Designing an antibody Fv against an acidic patch of DarP

The site on DarP, a bacterial ribosomal maturation protein, posed a problem of charge and shape. Helices rich in carboxylates flanked a short loop with exposed backbone, and a binder had to settle among them while compensating for the water it displaced. All structures and effects on binding described here were computed, so they are informed guesses rather than measurements.

Target sequence: MTDNSHQLDDINPHTGEPYKIRPNKTQLKREMKVLHDLGRELVELAQNKLDEVTLSERMYDAVVSAKKMKKAALQRQFRFISSIMDEEDVDTIQLELKQLALPQQKEVEALHQLENWRDQLIAGDNALIEQLVTEIEADRQHIRQLVRNANKETQQNKPPKSSRLLFQYLKELQENAE

Starting Fv: VH: QVQLVQSGAEVKKPGSSVKVSCKASGGSISDGAISWVRQAPGQGLEWMGWIFAKFGWINYAQKFQGRVIITADESSNTAYMELNSLKSEDTAVYYCAKGEDGYFNVSRGIIGFYMGIWGQGTMVTVSS VL: DIVLTQTPLSLPVSLGDQASISCRSSQSFVDYLGRYLLHWYLQKPGQSPKLLIYKVSNRASGVPDRFSGSGSGTDFTLKISRVEAEDLGVYFCSQDNNGLSFTFGAGTKLELK

Heavy and light chain residues carry the prefixes H: and L:, target residues carry none, and numbering is sequential along each chain. At the start, CDR-H3 ran along the target from Asp51 to Glu57, CDR-H2 faced Glu57, Tyr60 and Asp61, and CDR-L1 made contacts alongside. This design was the first lead.

Step 1 changed H:valine 106 to proline in CDR-H3. With this change, the complex was predicted to be far less stable, and it was dropped. Valine had rested against Asp51 and Tyr60 and shared a backbone hydrogen bond with Asp51. The variant could not be placed reliably, plausibly because proline lacks an amide hydrogen and constrains the loop.

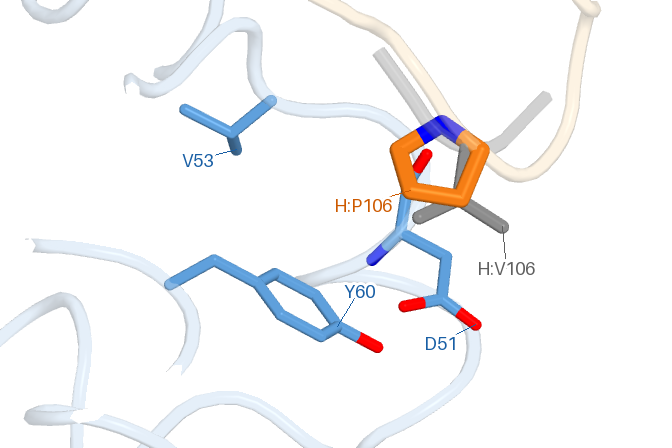
H:valine 106 to proline near Asp51, Val53 and Tyr60, with the old side chain gray, the new one orange and target residues blue. Throughout, dashed lines are the polar contacts of just the one model drawn; the description keeps to bonds found in a majority of the models.

Step 2 changed H:glutamate 100 to glycine, H:phenylalanine 104 to isoleucine and H:isoleucine 111 to tyrosine in CDR-H3, and L:leucine 100 to proline in CDR-L3. Set against the current lead, this variant was a stronger predicted binder and replaced it. H:Ile104 kept the backbone bond to Leu55 and the packing on Glu57 and Tyr60, while the other positions had no lasting contact before or after. The pose moved and H:Tyr103 left Ser56. Shedding a negative charge may have helped, but no change could be credited alone.

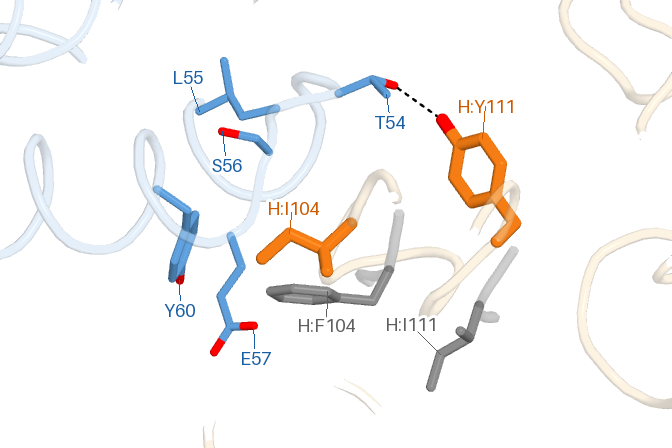
H:phenylalanine 104 to isoleucine and H:isoleucine 111 to tyrosine, with the target from Thr54 to Glu57 and Tyr60.

Step 3 changed H:serine 107 to asparagine in CDR-H3, H:tyrosine 111 to glutamate, L:leucine 33 to glycine in CDR-L1 and L:lysine 55 to tyrosine in CDR-L2. Together they greatly impaired predicted binding, leaving no dependable pose. Serine had bonded to the Asp51 backbone, and leucine had grazed Thr54 and Glu96. The other two positions had no regular contact, but their changes made the binder more negative, which may have added to the penalty.

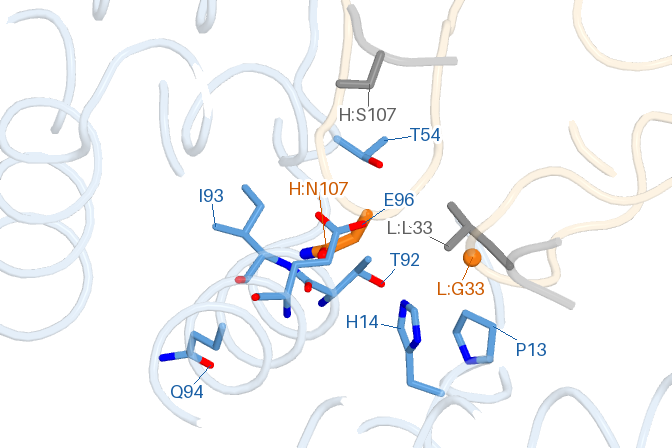
H:serine 107 to asparagine and L:leucine 33 to glycine, with target residues including Thr54, Thr92 and Glu96.

Step 4 changed H:tyrosine 111 to asparagine alone. The modelled complex became less stable, and the lead stood. Where tyrosine had no settled contact, asparagine hydrogen bonded to Thr54 and Glu96. The pose also shifted, bringing H:Tyr103 to Ser56, Glu87 and Glu88 and taking H:Ile104 off Glu57. The new polar contacts apparently did not repay that rearrangement.

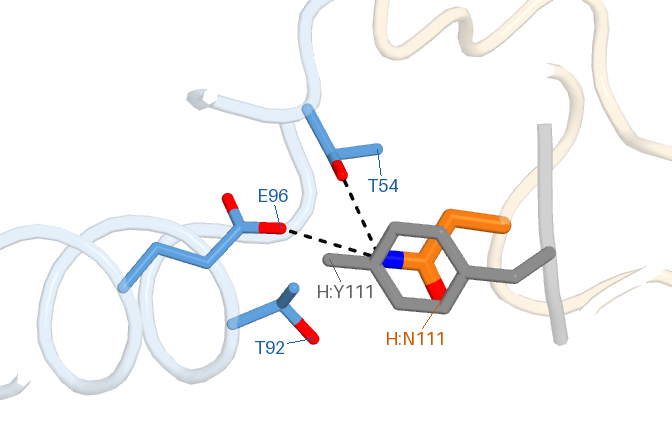
H:tyrosine 111 to asparagine near Thr54, Thr92 and Glu96.

Step 5 changed H:phenylalanine 52 to leucine in CDR-H2, H:asparagine 105 to isoleucine in CDR-H3, and L:serine 28 to aspartate and L:tyrosine 32 to valine in CDR-L1. The variant was predicted to be a much weaker binder, with no clear placement. Phenylalanine had lain against Glu57, asparagine had bonded to Thr54 and the Glu52 backbone, and tyrosine had also bonded to Thr54, while serine had no stable contact. Aliphatic side chains cannot supply those hydrogen bonds, a likely part of the loss.

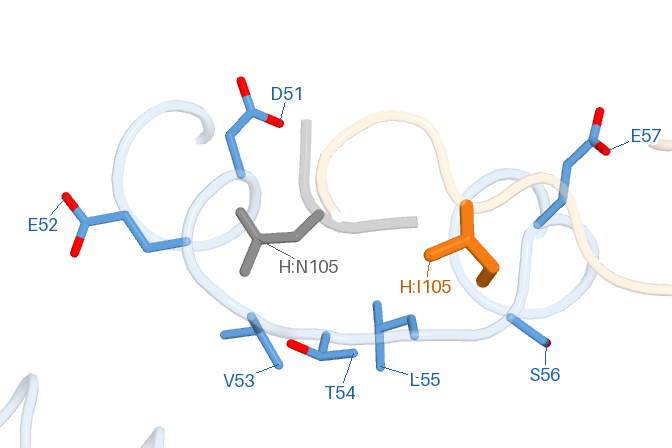
H:asparagine 105 to isoleucine beside the target from Asp51 to Glu57.

Step 6 changed L:arginine 35 to lysine in CDR-L1. This improved predicted binding, and the variant became the current lead. Arginine had no persistent contact, and lysine only brushed Asp89 in a shifted pose. The charge was unchanged, and so faint a contact did not explain the gain.

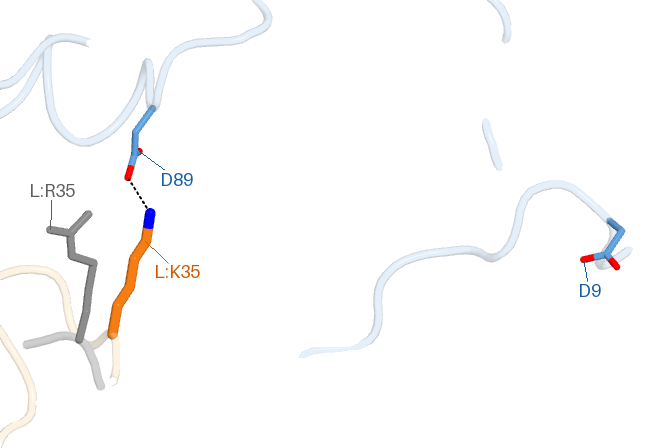
L:arginine 35 to lysine near Asp9 and Asp89.

Step 7 changed H:phenylalanine 55 to isoleucine in CDR-H2 and H:tyrosine 103 to leucine in CDR-H3. The complex was expected to be much less stable, and the pair was discarded. The new residues still met Tyr60 and Thr54, respectively. H:Tyr111 gained a bond to Glu57 and L:Tyr32 reached Glu96, but Glu57 lost its salt bridge with H:Lys54 and its packing with H:Ile104. The rings may have supported their neighbours in a way that smaller side chains could not.

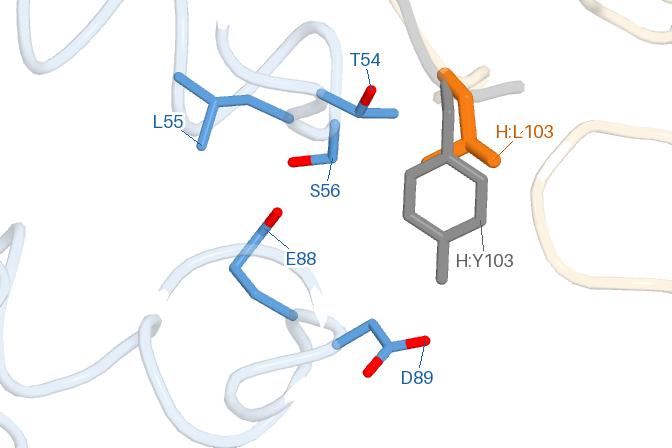
H:tyrosine 103 to leucine near Thr54, Leu55, Ser56, Glu88 and Asp89.

Step 8 changed H:phenylalanine 52 to tyrosine, H:lysine 54 to histidine, H:phenylalanine 55 to serine and H:tyrosine 111 to isoleucine. Against the current lead, this was a far weaker binder in the prediction. H:Tyr52 and H:His54 hydrogen bonded to Asp61, replacing packing on Glu57 and salt bridges to both acids. In the altered pose, positions H:55 and H:104 lost Tyr60, and H:111 and L:32 lost Thr54. Neutral hydrogen bonds seemed a poor exchange for charge pairing and hydrophobic cover.

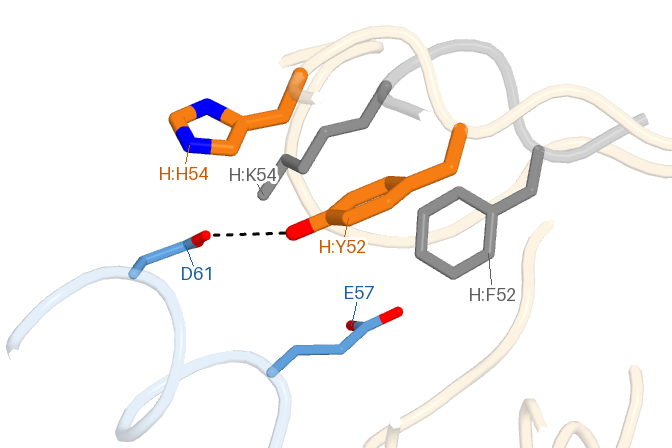
H:lysine 54 to histidine and H:phenylalanine 52 to tyrosine near Glu57 and Asp61.

Step 9 changed H:aspartate 101 to glycine and H:glycine 112 to asparagine in CDR-H3. The pair improved computed binding and was carried forward. Neither position had held a contact before, and afterwards only H:Gly101 grazed Glu57. Elsewhere, H:Trp57 settled on Tyr60, H:Lys54 on Asp61 and L:Tyr32 on Thr54, and H:Asp31 moved away from the like charge of Glu57. H:Lys54 gave up its Glu57 salt bridge, and H:Asn105 its packing on Glu52. Removing an acid may have eased the approach, though the changes were not separated.

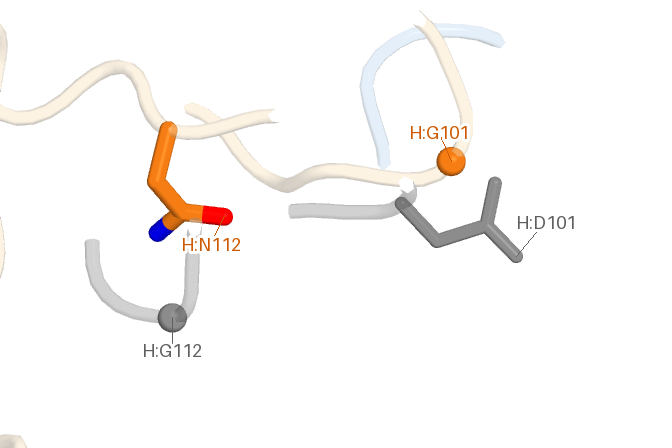
H:aspartate 101 to glycine and H:glycine 112 to asparagine, with no target residue close enough to draw.

Step 10 changed H:asparagine 105 to tyrosine and H:serine 107 to proline. The predicted complex was far less stable and had no well-defined pose. The original residues had bonded to Thr54 and to the backbone of Asp51 and Glu52. A bulky ring and a residue without an amide hydrogen probably could not reproduce that close polar fit.

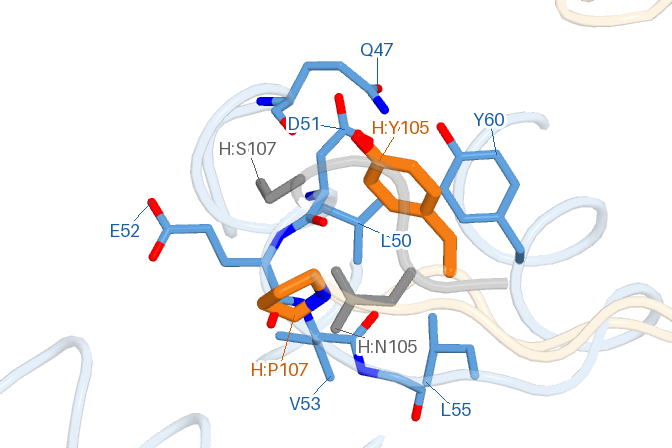
H:serine 107 to proline and H:asparagine 105 to tyrosine, with target residues including Asp51, Glu52 and Thr54.

Step 11 changed H:phenylalanine 55 to methionine, H:isoleucine 104 to leucine, H:valine 106 to histidine and H:serine 107 to lysine. The variant was a weaker predicted binder than the current lead. Histidine kept valine's contacts, and lysine traded one bond to Asp51 for a salt bridge with Glu52. Methionine lost Tyr60 and Asp61, and leucine retained only the backbone bond to Leu55. As the pose moved, H:Phe52 left Glu57 and H:Trp57 left Tyr60. The lost packing probably outweighed the new charge pair.

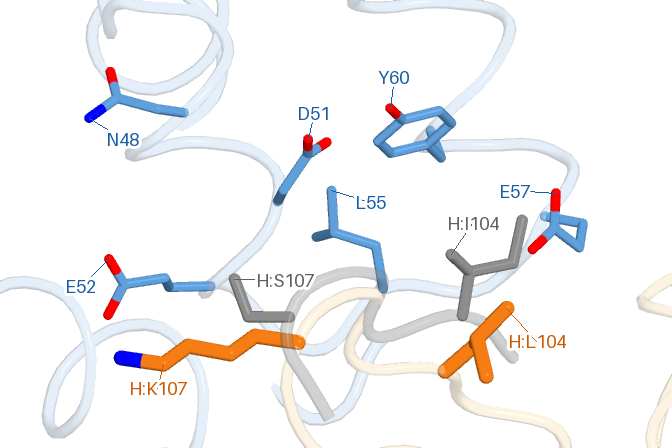
H:isoleucine 104 to leucine and H:serine 107 to lysine near Asp51, Glu52, Leu55, Glu57 and Tyr60.

Step 12 changed H:tyrosine 103 to aspartate. This severely impaired modelled binding, and no convincing pose emerged. Tyrosine had rested on Thr54. Aspartate removed the ring, as leucine had in step 7, and was probably also repelled by the surrounding acids.

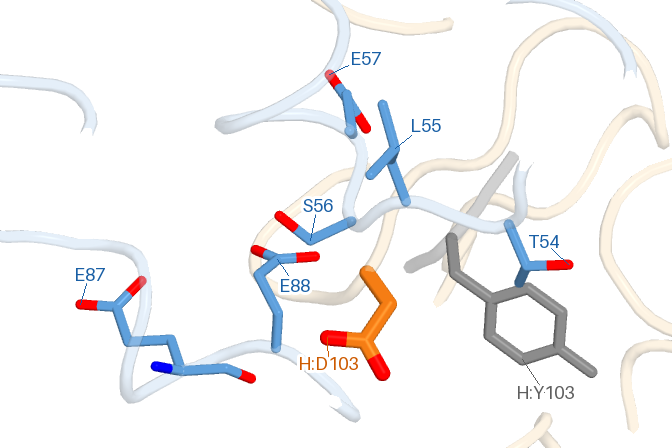
H:tyrosine 103 to aspartate near Thr54, Glu57, Glu87 and Glu88.

Step 13 changed H:glycine 102 to isoleucine in CDR-H3. The complex was predicted to be less stable, so the lead was kept. Glycine had shared a backbone bond with Glu57, whereas isoleucine merely skimmed Ser56. The shifted pose paired L:Lys35 with Asp89 but undid the packing of H:Lys54 on Asp61, H:Trp57 on Tyr60 and H:Ile104 on Glu57. The backbone bond may have depended on glycine's small size or flexibility.

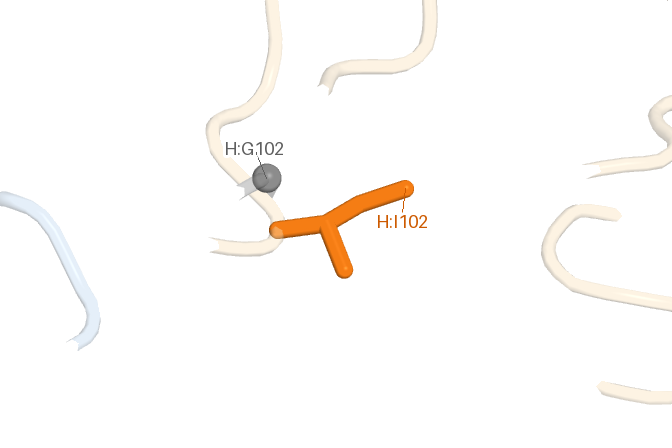
H:glycine 102 to isoleucine, with no target residue close enough to draw.

Step 14 changed H:serine 107 to phenylalanine. Compared with the current lead, the variant was expected to bind more weakly. It kept the backbone pairing with Asp51 and the packing on Glu52, but lost the further bond to Asp51, presumably made by the serine hydroxyl. H:Trp57 also left Tyr60 and H:Ile104 left Glu57, suggesting that a small hydroxyl side chain helped seat the loop.

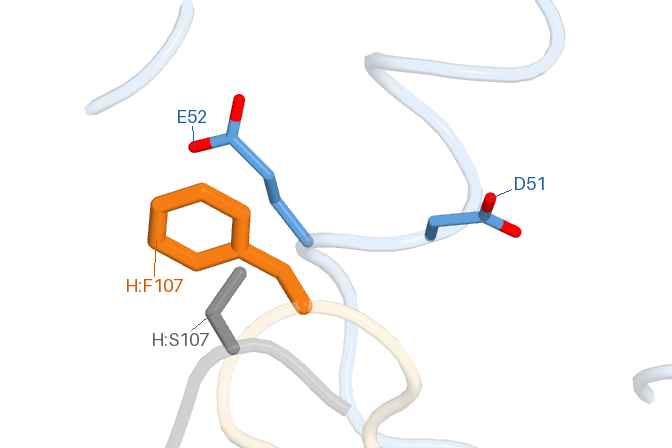
H:serine 107 to phenylalanine near Asp51 and Glu52.

Step 15 changed H:glycine 101 to tyrosine, H:glycine 102 to serine, H:asparagine 105 to tyrosine and L:tyrosine 32 to glutamine. These sharply reduced predicted binding and left the placement uncertain. The glycines had lain next to Glu57, and the other two residues had bonded to Thr54. Crowding the loop while disturbing those bonds was a plausible cause, though no single change could be blamed.

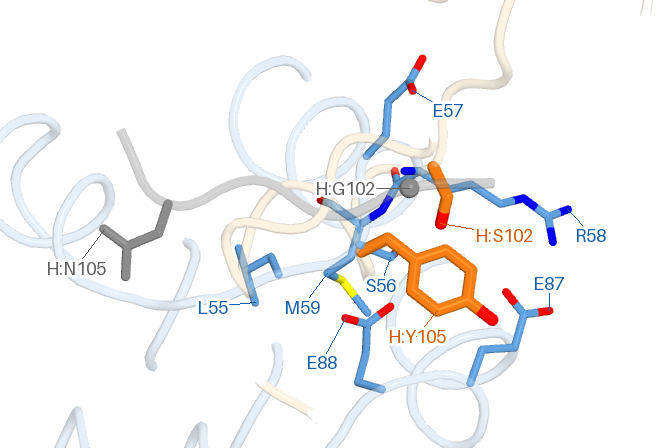
H:asparagine 105 to tyrosine and H:glycine 102 to serine, with target residues including Leu55, Ser56 and Glu57.

The best design was the lead from step 9, which combined the changes of steps 2, 6 and 9. It was predicted to bind far better than the start, with moderate confidence in its interface.

Final Fv: VH: QVQLVQSGAEVKKPGSSVKVSCKASGGSISDGAISWVRQAPGQGLEWMGWIFAKFGWINYAQKFQGRVIITADESSNTAYMELNSLKSEDTAVYYCAKGGGGYINVSRGIYNFYMGIWGQGTMVTVSS VL: DIVLTQTPLSLPVSLGDQASISCRSSQSFVDYLGKYLLHWYLQKPGQSPKLLIYKVSNRASGVPDRFSGSGSGTDFTLKISRVEAEDLGVYFCSQDNNGPSFTFGAGTKLELK

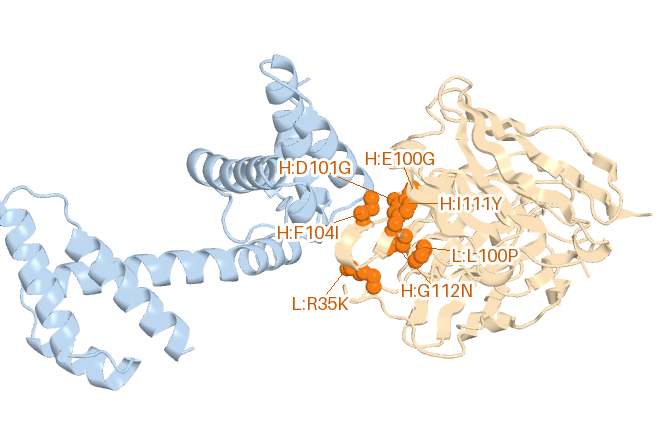
The whole final complex, with the target pale blue, the binder pale orange and side chains that differ from the start as orange spheres.

The predictions favored a CDR-H3 that paired with the target backbone, through H:Gly102 to Glu57, H:Ile104 to Leu55, and H:Val106 and H:Ser107 to Asp51. They preferred glycine at H:102, serine at H:107 and a compact polar asparagine at H:105, although the last was only ever replaced alongside other changes. Tyr60 suited hydrophobic cover from H:Phe55, H:Trp57, H:Ile104 and H:Val106. Glu57 was held by H:Phe52, H:Ile104 and H:Tyr111, Asp61 by the positive charge of H:Lys54, and Thr54 by H:Tyr103, H:Asn105 and L:Tyr32.

The predictions disfavored proline at H:106, bulk at H:102 or H:107, and aspartate in place of the ring at H:103. Removing acids from CDR-H3 accompanied two of the gains. New hydrogen bonds or salt bridges did not rescue any variant in which H:Ile104 lost its packing on Glu57 or Tyr60.